# Fitting a helical minibinder to a TetR-like protein

The target was a TetR-like C-terminal domain-containing protein from Pseudomonas. Its binding site was a mostly helical surface, with aromatic and aliphatic side chains bordered by polar residues and a short loop of glycine and proline.

Target sequence: MPSTKVTEVGGDRRVLLDVSAWLFSATERHAALTTSFFSGPGQSVILAHLENILIIQVREHYRKQGLYQVEHKRGEAAVRCFVGALIGLWLWWVRHDYPNSAQEMTETFDSLMNNGTWPPANNARQ

Starting sequence of the 63-residue minibinder: SSERDKQARLFVKWFGFMVKDMFDYFDDDTSDDLVRTFLDAAKDAVKEFNDHDDDDDRRRRRR

The predicted pose of the binder on its target:
Amino acid sequence: MPSTKVTEVGGDRRVLLDVSAWLFSATERHAALTTSFFSGPGQSVILAHLENILIIQVREHYRKQGLYQVEHKRGEAAVRCFVGALIGLWLWWVRHDYPNSAQEMTETFDSLMNNGTWPPANNARQ
Amino acid sequence: SSERDKQARLFVKWFGFMVKDMFDYFDDDTSDDLVRTFLDAAKDAVKEFNDHDDDDDRRRRRR
Repeated sequence: MPSTKVTEVGGDRRVLLDVSAWLFSATERHAALTTSFFSGPGQSVILAHLENILIIQVREHYRKQGLYQVEHKRGEAAVRCFVGALIGLWLWWVRHDYPNSAQEMTETFDSLMNNGTWPPANNARQ
Repeated sequence: SSERDKQARLFVKWFGFMVKDMFDYFDDDTSDDLVRTFLDAAKDAVKEFNDHDDDDDRRRRRR
């Protein structure tokens, strides 16, 4: 087997788990309830707890990938930036009444996190 | 009030669905932490919605 990622059954499913995929797909599955709640009062408290749940899961994921080092500060900053970006994109999606599918949102977010948020310079020839 | 009760029930239902789906994406080792985090979030949401005044706190005299 090459060293590329393996999706075979019986492998470590934790390597395939994706926090953003859960957030977007679960939200889409319960979109009316999500919209109803996040249009009303009290959402700031709930967002804080959603953020905490996401931080716990992303920190564990980073730890498994070796990105969460003993000194903590760079690893914690990376976790917090990831979650902040995810929540910001997710809130926009919910508040604009789901203009994209959950799969499109997951793919968009994954691309932004893997490739950066800045577009390539357009001045480059070809 | 009845609006706060509706909001709390809406939150519990919504968060319950999100957490339940979470078990499909994450391993069993984290499930106890997630359930406790969910319960804490539910308690904090209800508490913040209802508790504004600690000096005149009728909820502390509640059984």

All structures and outcomes described here were computed rather than measured.

At the start, the binder's first helix ran from the target's Pro41 and Phe37, past Leu33, to Trp22. Its second helix met the target's Pro41, Val45, Ile53 and Gln57. Each variant was made from the best design so far and compared with it.

## The first helix and its surroundings

The first variant changed the binder's glutamine 7 to valine, aspartate 21 to alanine and aspartate 29 to glutamine. It was predicted to bind less avidly than the starting design. Gln7 had hydrogen-bonded to the backbone of target Pro41, Asp21 had formed a salt bridge with target Arg29, and Asp29 had no lasting contact. The variant could not be placed reliably on the target. Valine and alanine cannot make those polar interactions, but the blame could not be assigned to one substitution.

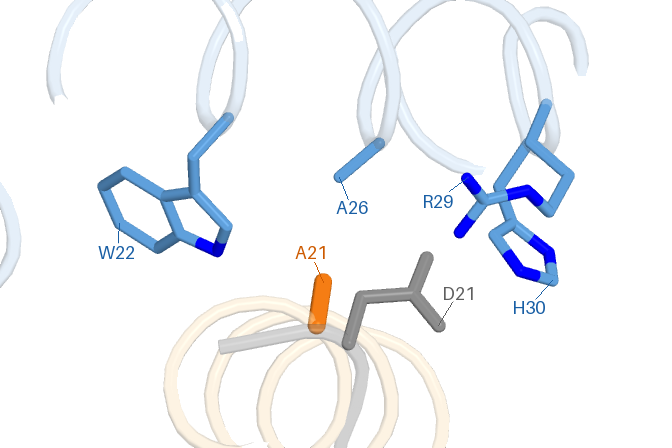
Binder aspartate 21 to alanine near target Ala26, Arg29 and His30, with the old side chain gray, the new one orange and target residues blue. These views use one predicted model apiece and draw its polar contacts as dashes; a bond that most other predictions lack is treated as absent in the text.

After the substitution of binder phenylalanine 11 to methionine, predicted affinity turned out essentially unchanged. Both side chains lay against target Phe37 and Ile46, suggesting that a flexible hydrophobic chain could stand in for the ring. With no clear gain, Phe11 stayed.

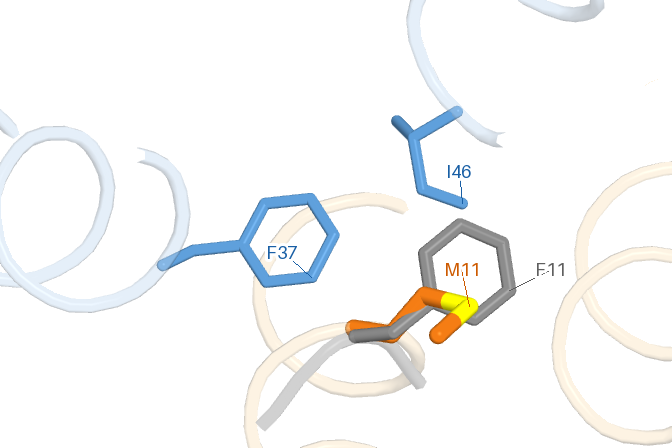
Binder phenylalanine 11 to methionine beside target Phe37 and Ile46.

The model indicated that changing binder aspartate 27 to glutamate left the interface about as strong as before. Neither acid, in the loop between the helices, held a steady contact with the target. The binder shifted and its Tyr25 lost touch with target Ala21, at no evident cost. The substitution was not kept.

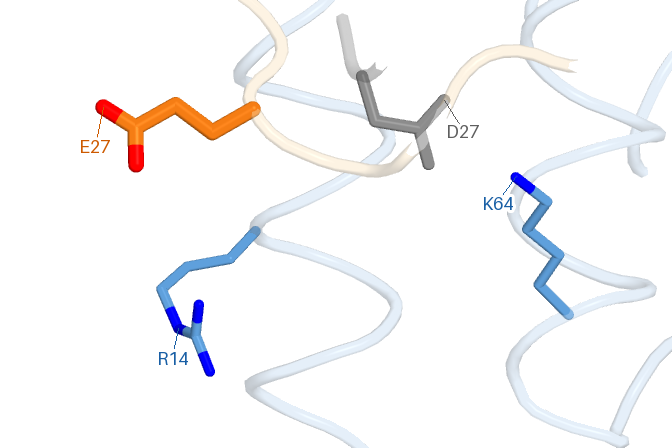
Binder aspartate 27 to glutamate, shown with target Arg14 and Lys64.

Changing binder tyrosine 25 to phenylalanine and alanine 45 to leucine amounted to a neutral change in the prediction. Phe25 kept the tyrosine's contacts with target Ala21 and Trp22 and added Asp18. On the second helix, Ala45 had only grazed target Val45 and Ile46, whereas Leu45 rested against Gly42 and Ile46. The added contact brought no clear benefit, so the starting design remained.

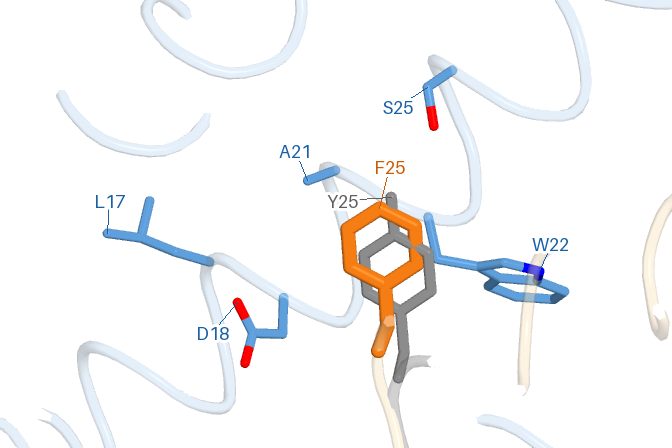
Binder tyrosine 25 to phenylalanine near target Asp18, Ala21, Trp22 and Ser25.

## The surfaces around target Leu33 and Trp22

The variant changing binder lysine 13 to tryptophan and tryptophan 14 to methionine was expected to bind less avidly, and was dropped. Lys13 had leaned on target Leu33. Trp14 had nestled among target Leu33, Thr34, Phe38 and Trp90, with a hydrogen bond to Thr34. No dependable arrangement emerged for the variant. Plausibly, a tryptophan one position earlier, pointing elsewhere around the helix, could not replace the original.

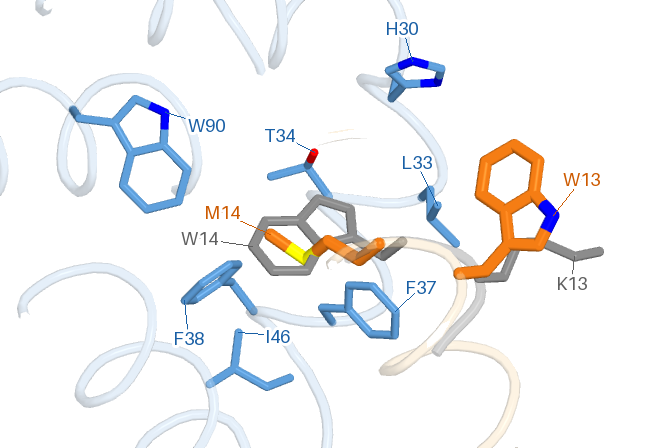
Binder lysine 13 to tryptophan and tryptophan 14 to methionine near target Leu33, Thr34, Phe38 and Trp90.

With binder tryptophan 14 changed to arginine and phenylalanine 49 to tyrosine, computed affinity came out lower, and neither was kept. The pair altered both the Trp14 cluster and the ring that had touched target Pro41, and the binder's placement became uncertain. Putting a charge in largely nonpolar surroundings was a likely cost, although the arginine was not tested alone.

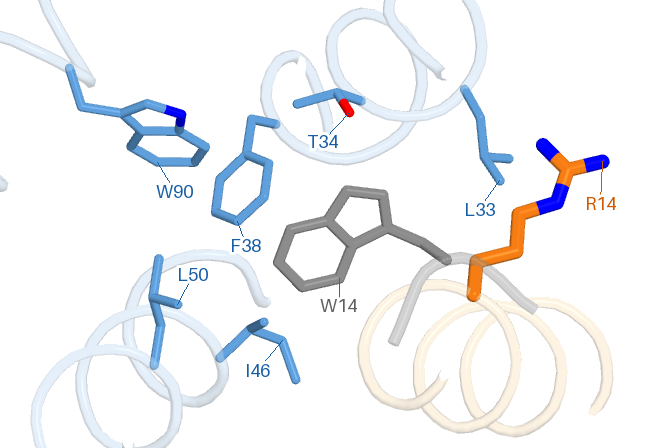
Binder tryptophan 14 to arginine, overlaid on the earlier design's pose, near target Leu33, Thr34, Phe38 and Trp90.

According to the model, changing binder lysine 13 to isoleucine and phenylalanine 26 to methionine weakened the interface. Lys13 had met target Leu33, while Phe26, in the loop, had covered target Val19 and Trp22. The new contacts were too uncertain to read. Either losing the ring or placing a beta-branched residue in the helix might have hurt, and both substitutions were discarded.

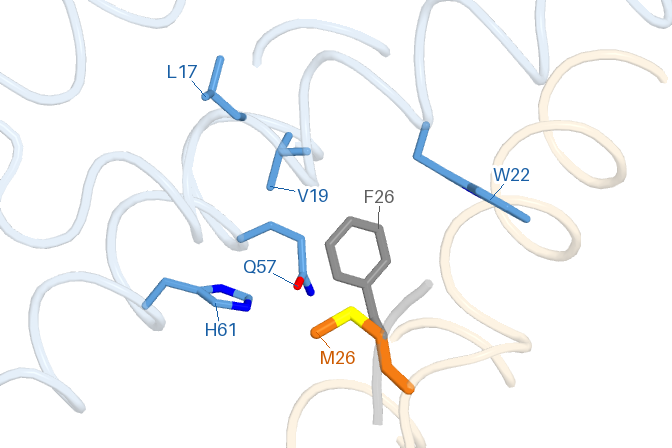
Binder phenylalanine 26 to methionine near target Val19, Trp22 and Gln57.

For binder leucine 10 to phenylalanine with tyrosine 25 to aspartate, the predicted result was a setback. Leu10 had fitted against target Ser36 and Phe37, and Tyr25 against Ala21 and Trp22. The variant gave no trustworthy complex and was set aside. The larger residue may have crowded its neighbors, or the short acid may have been a poor partner for the target's tryptophan.

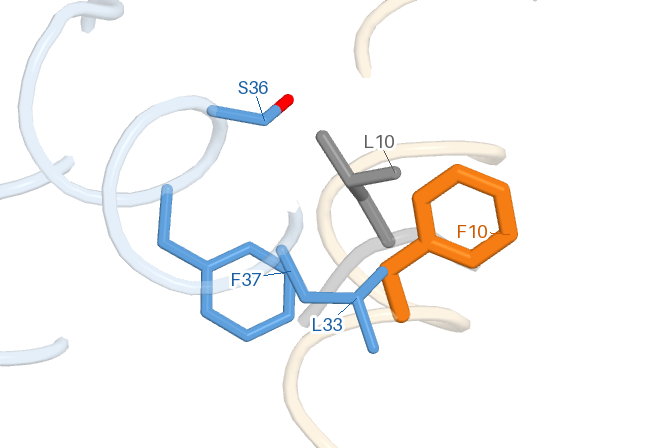
Binder leucine 10 to phenylalanine beside target Leu33, Ser36 and Phe37.

The variant changing binder phenylalanine 17 to asparagine was predicted to bind more avidly, and became the best design so far. Phe17 had touched target His30 and Leu33, while Asn17 touched only His30. A small polar amide may have suited the histidine's surroundings better, though the contacts alone did not explain the gain.

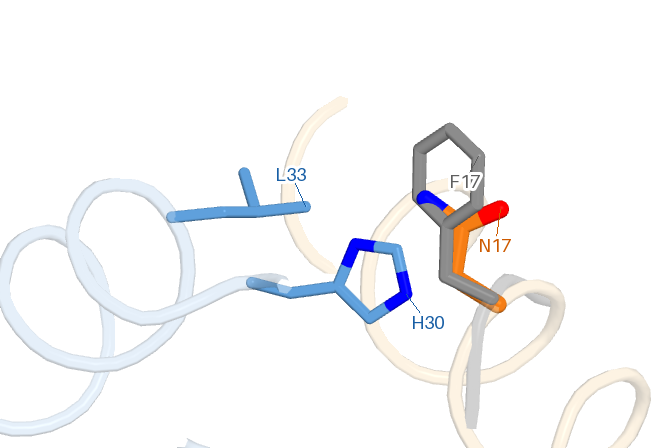
Binder phenylalanine 17 to asparagine beside target His30 and Leu33.

## The target's Pro41 loop and adjoining helices

Following the substitutions of binder aspartate 33 to lysine and phenylalanine 49 to methionine, predicted affinity was higher, and both were carried forward. Position 33 had no steady target contact before or after. Phe49 had none either in the design carrying Asn17, but Met49 reached target Val45 and Ile46. This hydrophobic contact offered a plausible explanation, though the charge reversal could also have contributed.

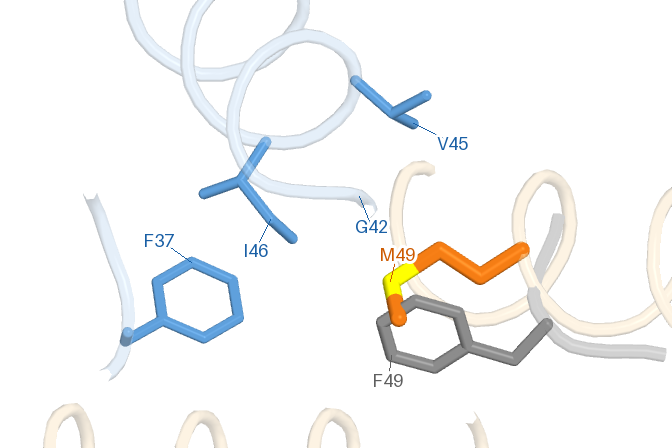
Binder phenylalanine 49 to methionine near target Phe37, Gly42, Val45 and Ile46.

In the model, changing binder aspartate 53 to leucine and aspartate 56 to lysine greatly strengthened the interface, and both were kept. Neither aspartate, late in the second helix, had engaged the target. Leu53 now lay against target Pro41 and Lys56 brushed it, while binder Asp21 lost its packing against target His30. Proline's nonpolar ring probably suited leucine, but that effect could not be separated from the change in charge.

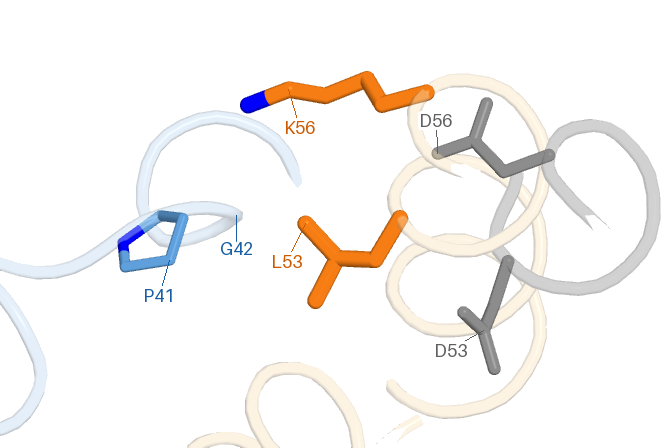
Binder aspartate 53 to leucine and aspartate 56 to lysine near target Pro41 and Gly42.

Changing binder phenylalanine 11 to leucine, phenylalanine 15 to leucine and methionine 49 to tyrosine added up to a large predicted setback, and none was retained. Leu11 still met target Phe37 and Ile46, and position 15 had no steady contact in either design. Met49 had by now spanned target Phe37, Gly42, Val45 and Ile46, whereas Tyr49 met only Pro41 and Gly42. Binder Glu3 and Leu53 also lost target Pro41, and binder His52 lost target Val45. The rigid tyrosine may have displaced its neighbors, but it was not isolated from the leucines.

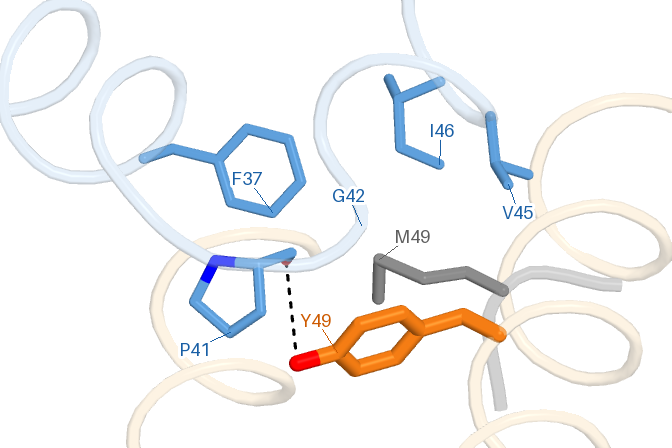
Binder methionine 49 to tyrosine near target Phe37, Pro41, Gly42, Val45 and Ile46.

The variant changing only binder alanine 45 to leucine was expected to bind far less avidly, so alanine stayed. Ala45 had sat against target His49, but Leu45 reached toward Phe37 and Ile46. Binder Glu48 lost its hydrogen bond to target His49, binder Ala41 traded target Ile53 for His49, and binder Met18 lost target Thr27. Leucine had been tolerated earlier alongside Phe25, so context probably mattered: it may now have competed with Met49 for the same surface.

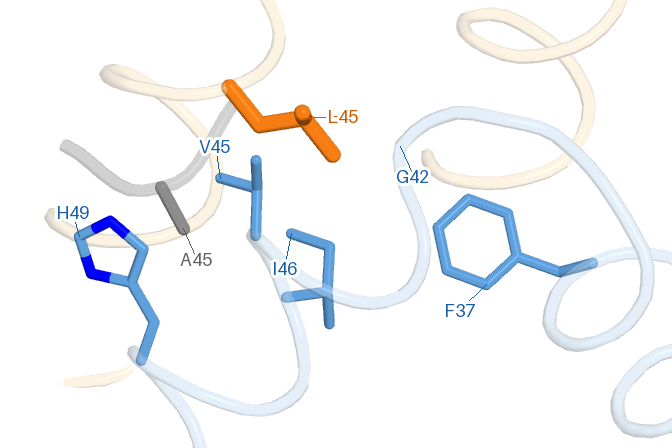
Binder alanine 45 to leucine near target Phe37, Ile46 and His49.

When binder phenylalanine 11 to leucine was paired with alanine 45 to leucine, computed affinity turned out much lower, and the pair was dropped. Phe11 had contacted target Phe37 and Ile46, and Ala45 target His49, but the variant had no reliable placement. Because Leu45 alone had already been costly, this said little about Leu11.

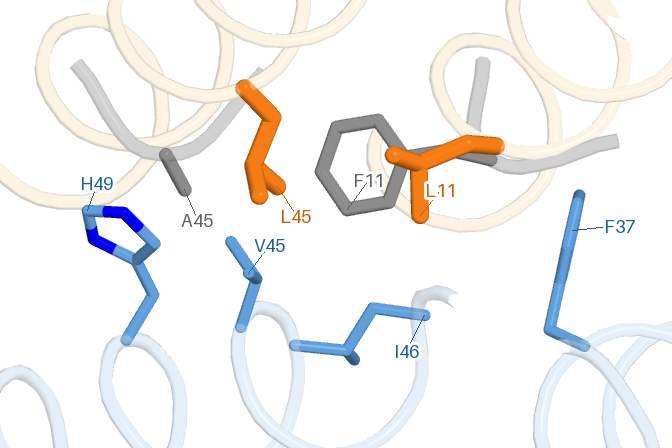
Binder phenylalanine 11 to leucine and alanine 45 to leucine near target Phe37, Val45, Ile46 and His49.

## The binder's turn beside target Trp22

The model suggested that changing binder aspartate 21 to methionine, tyrosine 25 to phenylalanine and phenylalanine 26 to tyrosine strengthened the interface, and all three were carried forward. Met21 still lay against target Ala26 and Arg29, giving up the salt bridge to Arg29 and a hydrogen bond to His30. Phe25 kept target Ala21, Trp22 and Ser25 as neighbors but lost a hydrogen bond to Ser25.

Where Phe26 had rested on target Asp18, Val19 and Trp22, Tyr26 rested on Asp18 and hydrogen-bonded to the backbone of Asp18 and Val19. Elsewhere, binder Leu34 gained target Gln57, while binder Met18 and Ala41 lost target Thr27 and Ile53, respectively. The new backbone bonds may have offset the polar losses, but no substitution could be credited alone.

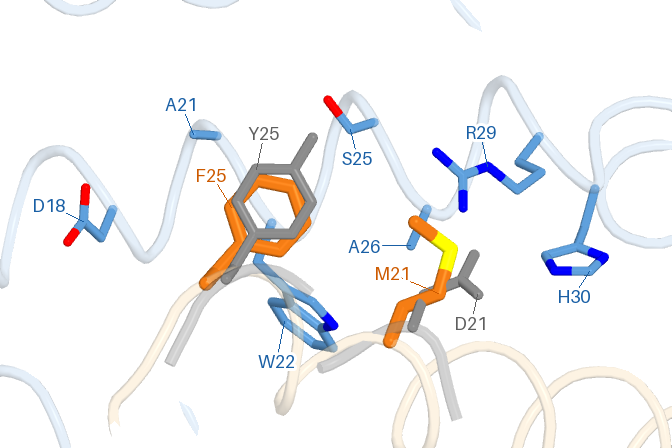
Binder aspartate 21 to methionine and tyrosine 25 to phenylalanine near target Trp22, Ser25, Ala26 and Arg29.

## Around target Phe37 and His49

Binder phenylalanine 11 to leucine, on its own, was a large predicted setback and was not kept. With the ring that had met target Phe37 and Ile46 replaced, the binder could no longer be positioned with confidence. Since methionine had been tolerated in the starting design, reach or shape may have mattered more than aromaticity, leucine being shorter and branched.

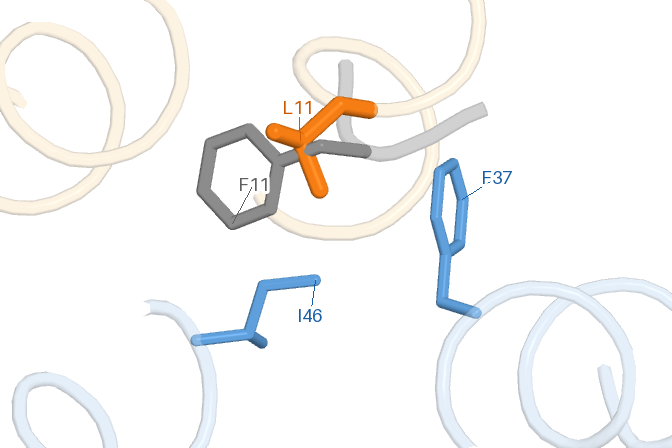
Binder phenylalanine 11 to leucine beside target Phe37 and Ile46.

The variant changing binder glutamine 7 to valine, phenylalanine 38 to valine and alanine 45 to glutamine was predicted to bind far less avidly, and was discarded. Gln7 had touched target Phe37, Gly40 and Pro41, bonding to the proline's backbone. Phe38 had bridged target Trp22 and Ile53, and Ala45 had met target His49. No dependable complex emerged, leaving a lost hydrogen bond, a missing ring and crowding all as possible causes.

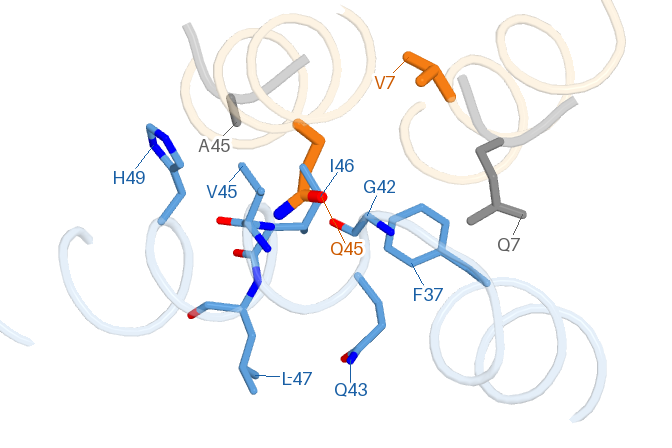
Binder glutamine 7 to valine and alanine 45 to glutamine, overlaid on the earlier design's pose, near target Phe37, Gly42, Ile46 and His49.

## The interface as a whole

The best design overall carried Asn17, Met21, Phe25, Tyr26, Lys33, Met49, Leu53 and Lys56. It was predicted to be far better than the start, with a confidently modelled interface.

Its sequence: SSERDKQARLFVKWFGNMVKMMFDFYDDDTSDKLVRTFLDAAKDAVKEMNDHLDDKDRRRRRR

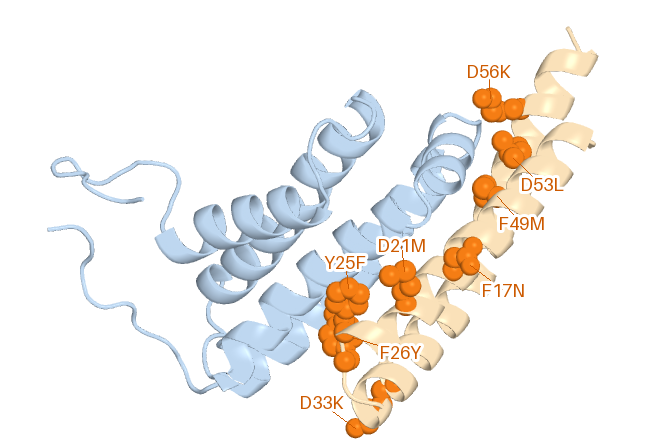
The whole final complex, with the target pale blue, the binder pale orange and side chains that differ from the start as orange spheres.

The predictions favored a largely hydrophobic face on the binder's first helix: Leu10 and Phe11 against target Phe37, Trp14 among target Leu33, Thr34 and Phe38, and Met18, Met22 and an aromatic residue 25 around target Trp22. The favored polar residues were Gln7 and Tyr26, which bonded to the target's backbone, and Asn17 beside target His30. The salt bridge at position 21 appeared dispensable when its neighbors changed too. On the second helix, the predictions favored a small Ala45 against target His49, a flexible Met49 over target Val45 and Ile46, and a nonpolar Leu53 on target Pro41, accompanied by less negative charge.

The clearest substitutions to avoid were leucine at binder position 11 and, once the second helix had been remodelled, at position 45. Variants that removed Gln7 or the rings at positions 14, 25, 26 or 38 were also disfavored, although those substitutions always came with others.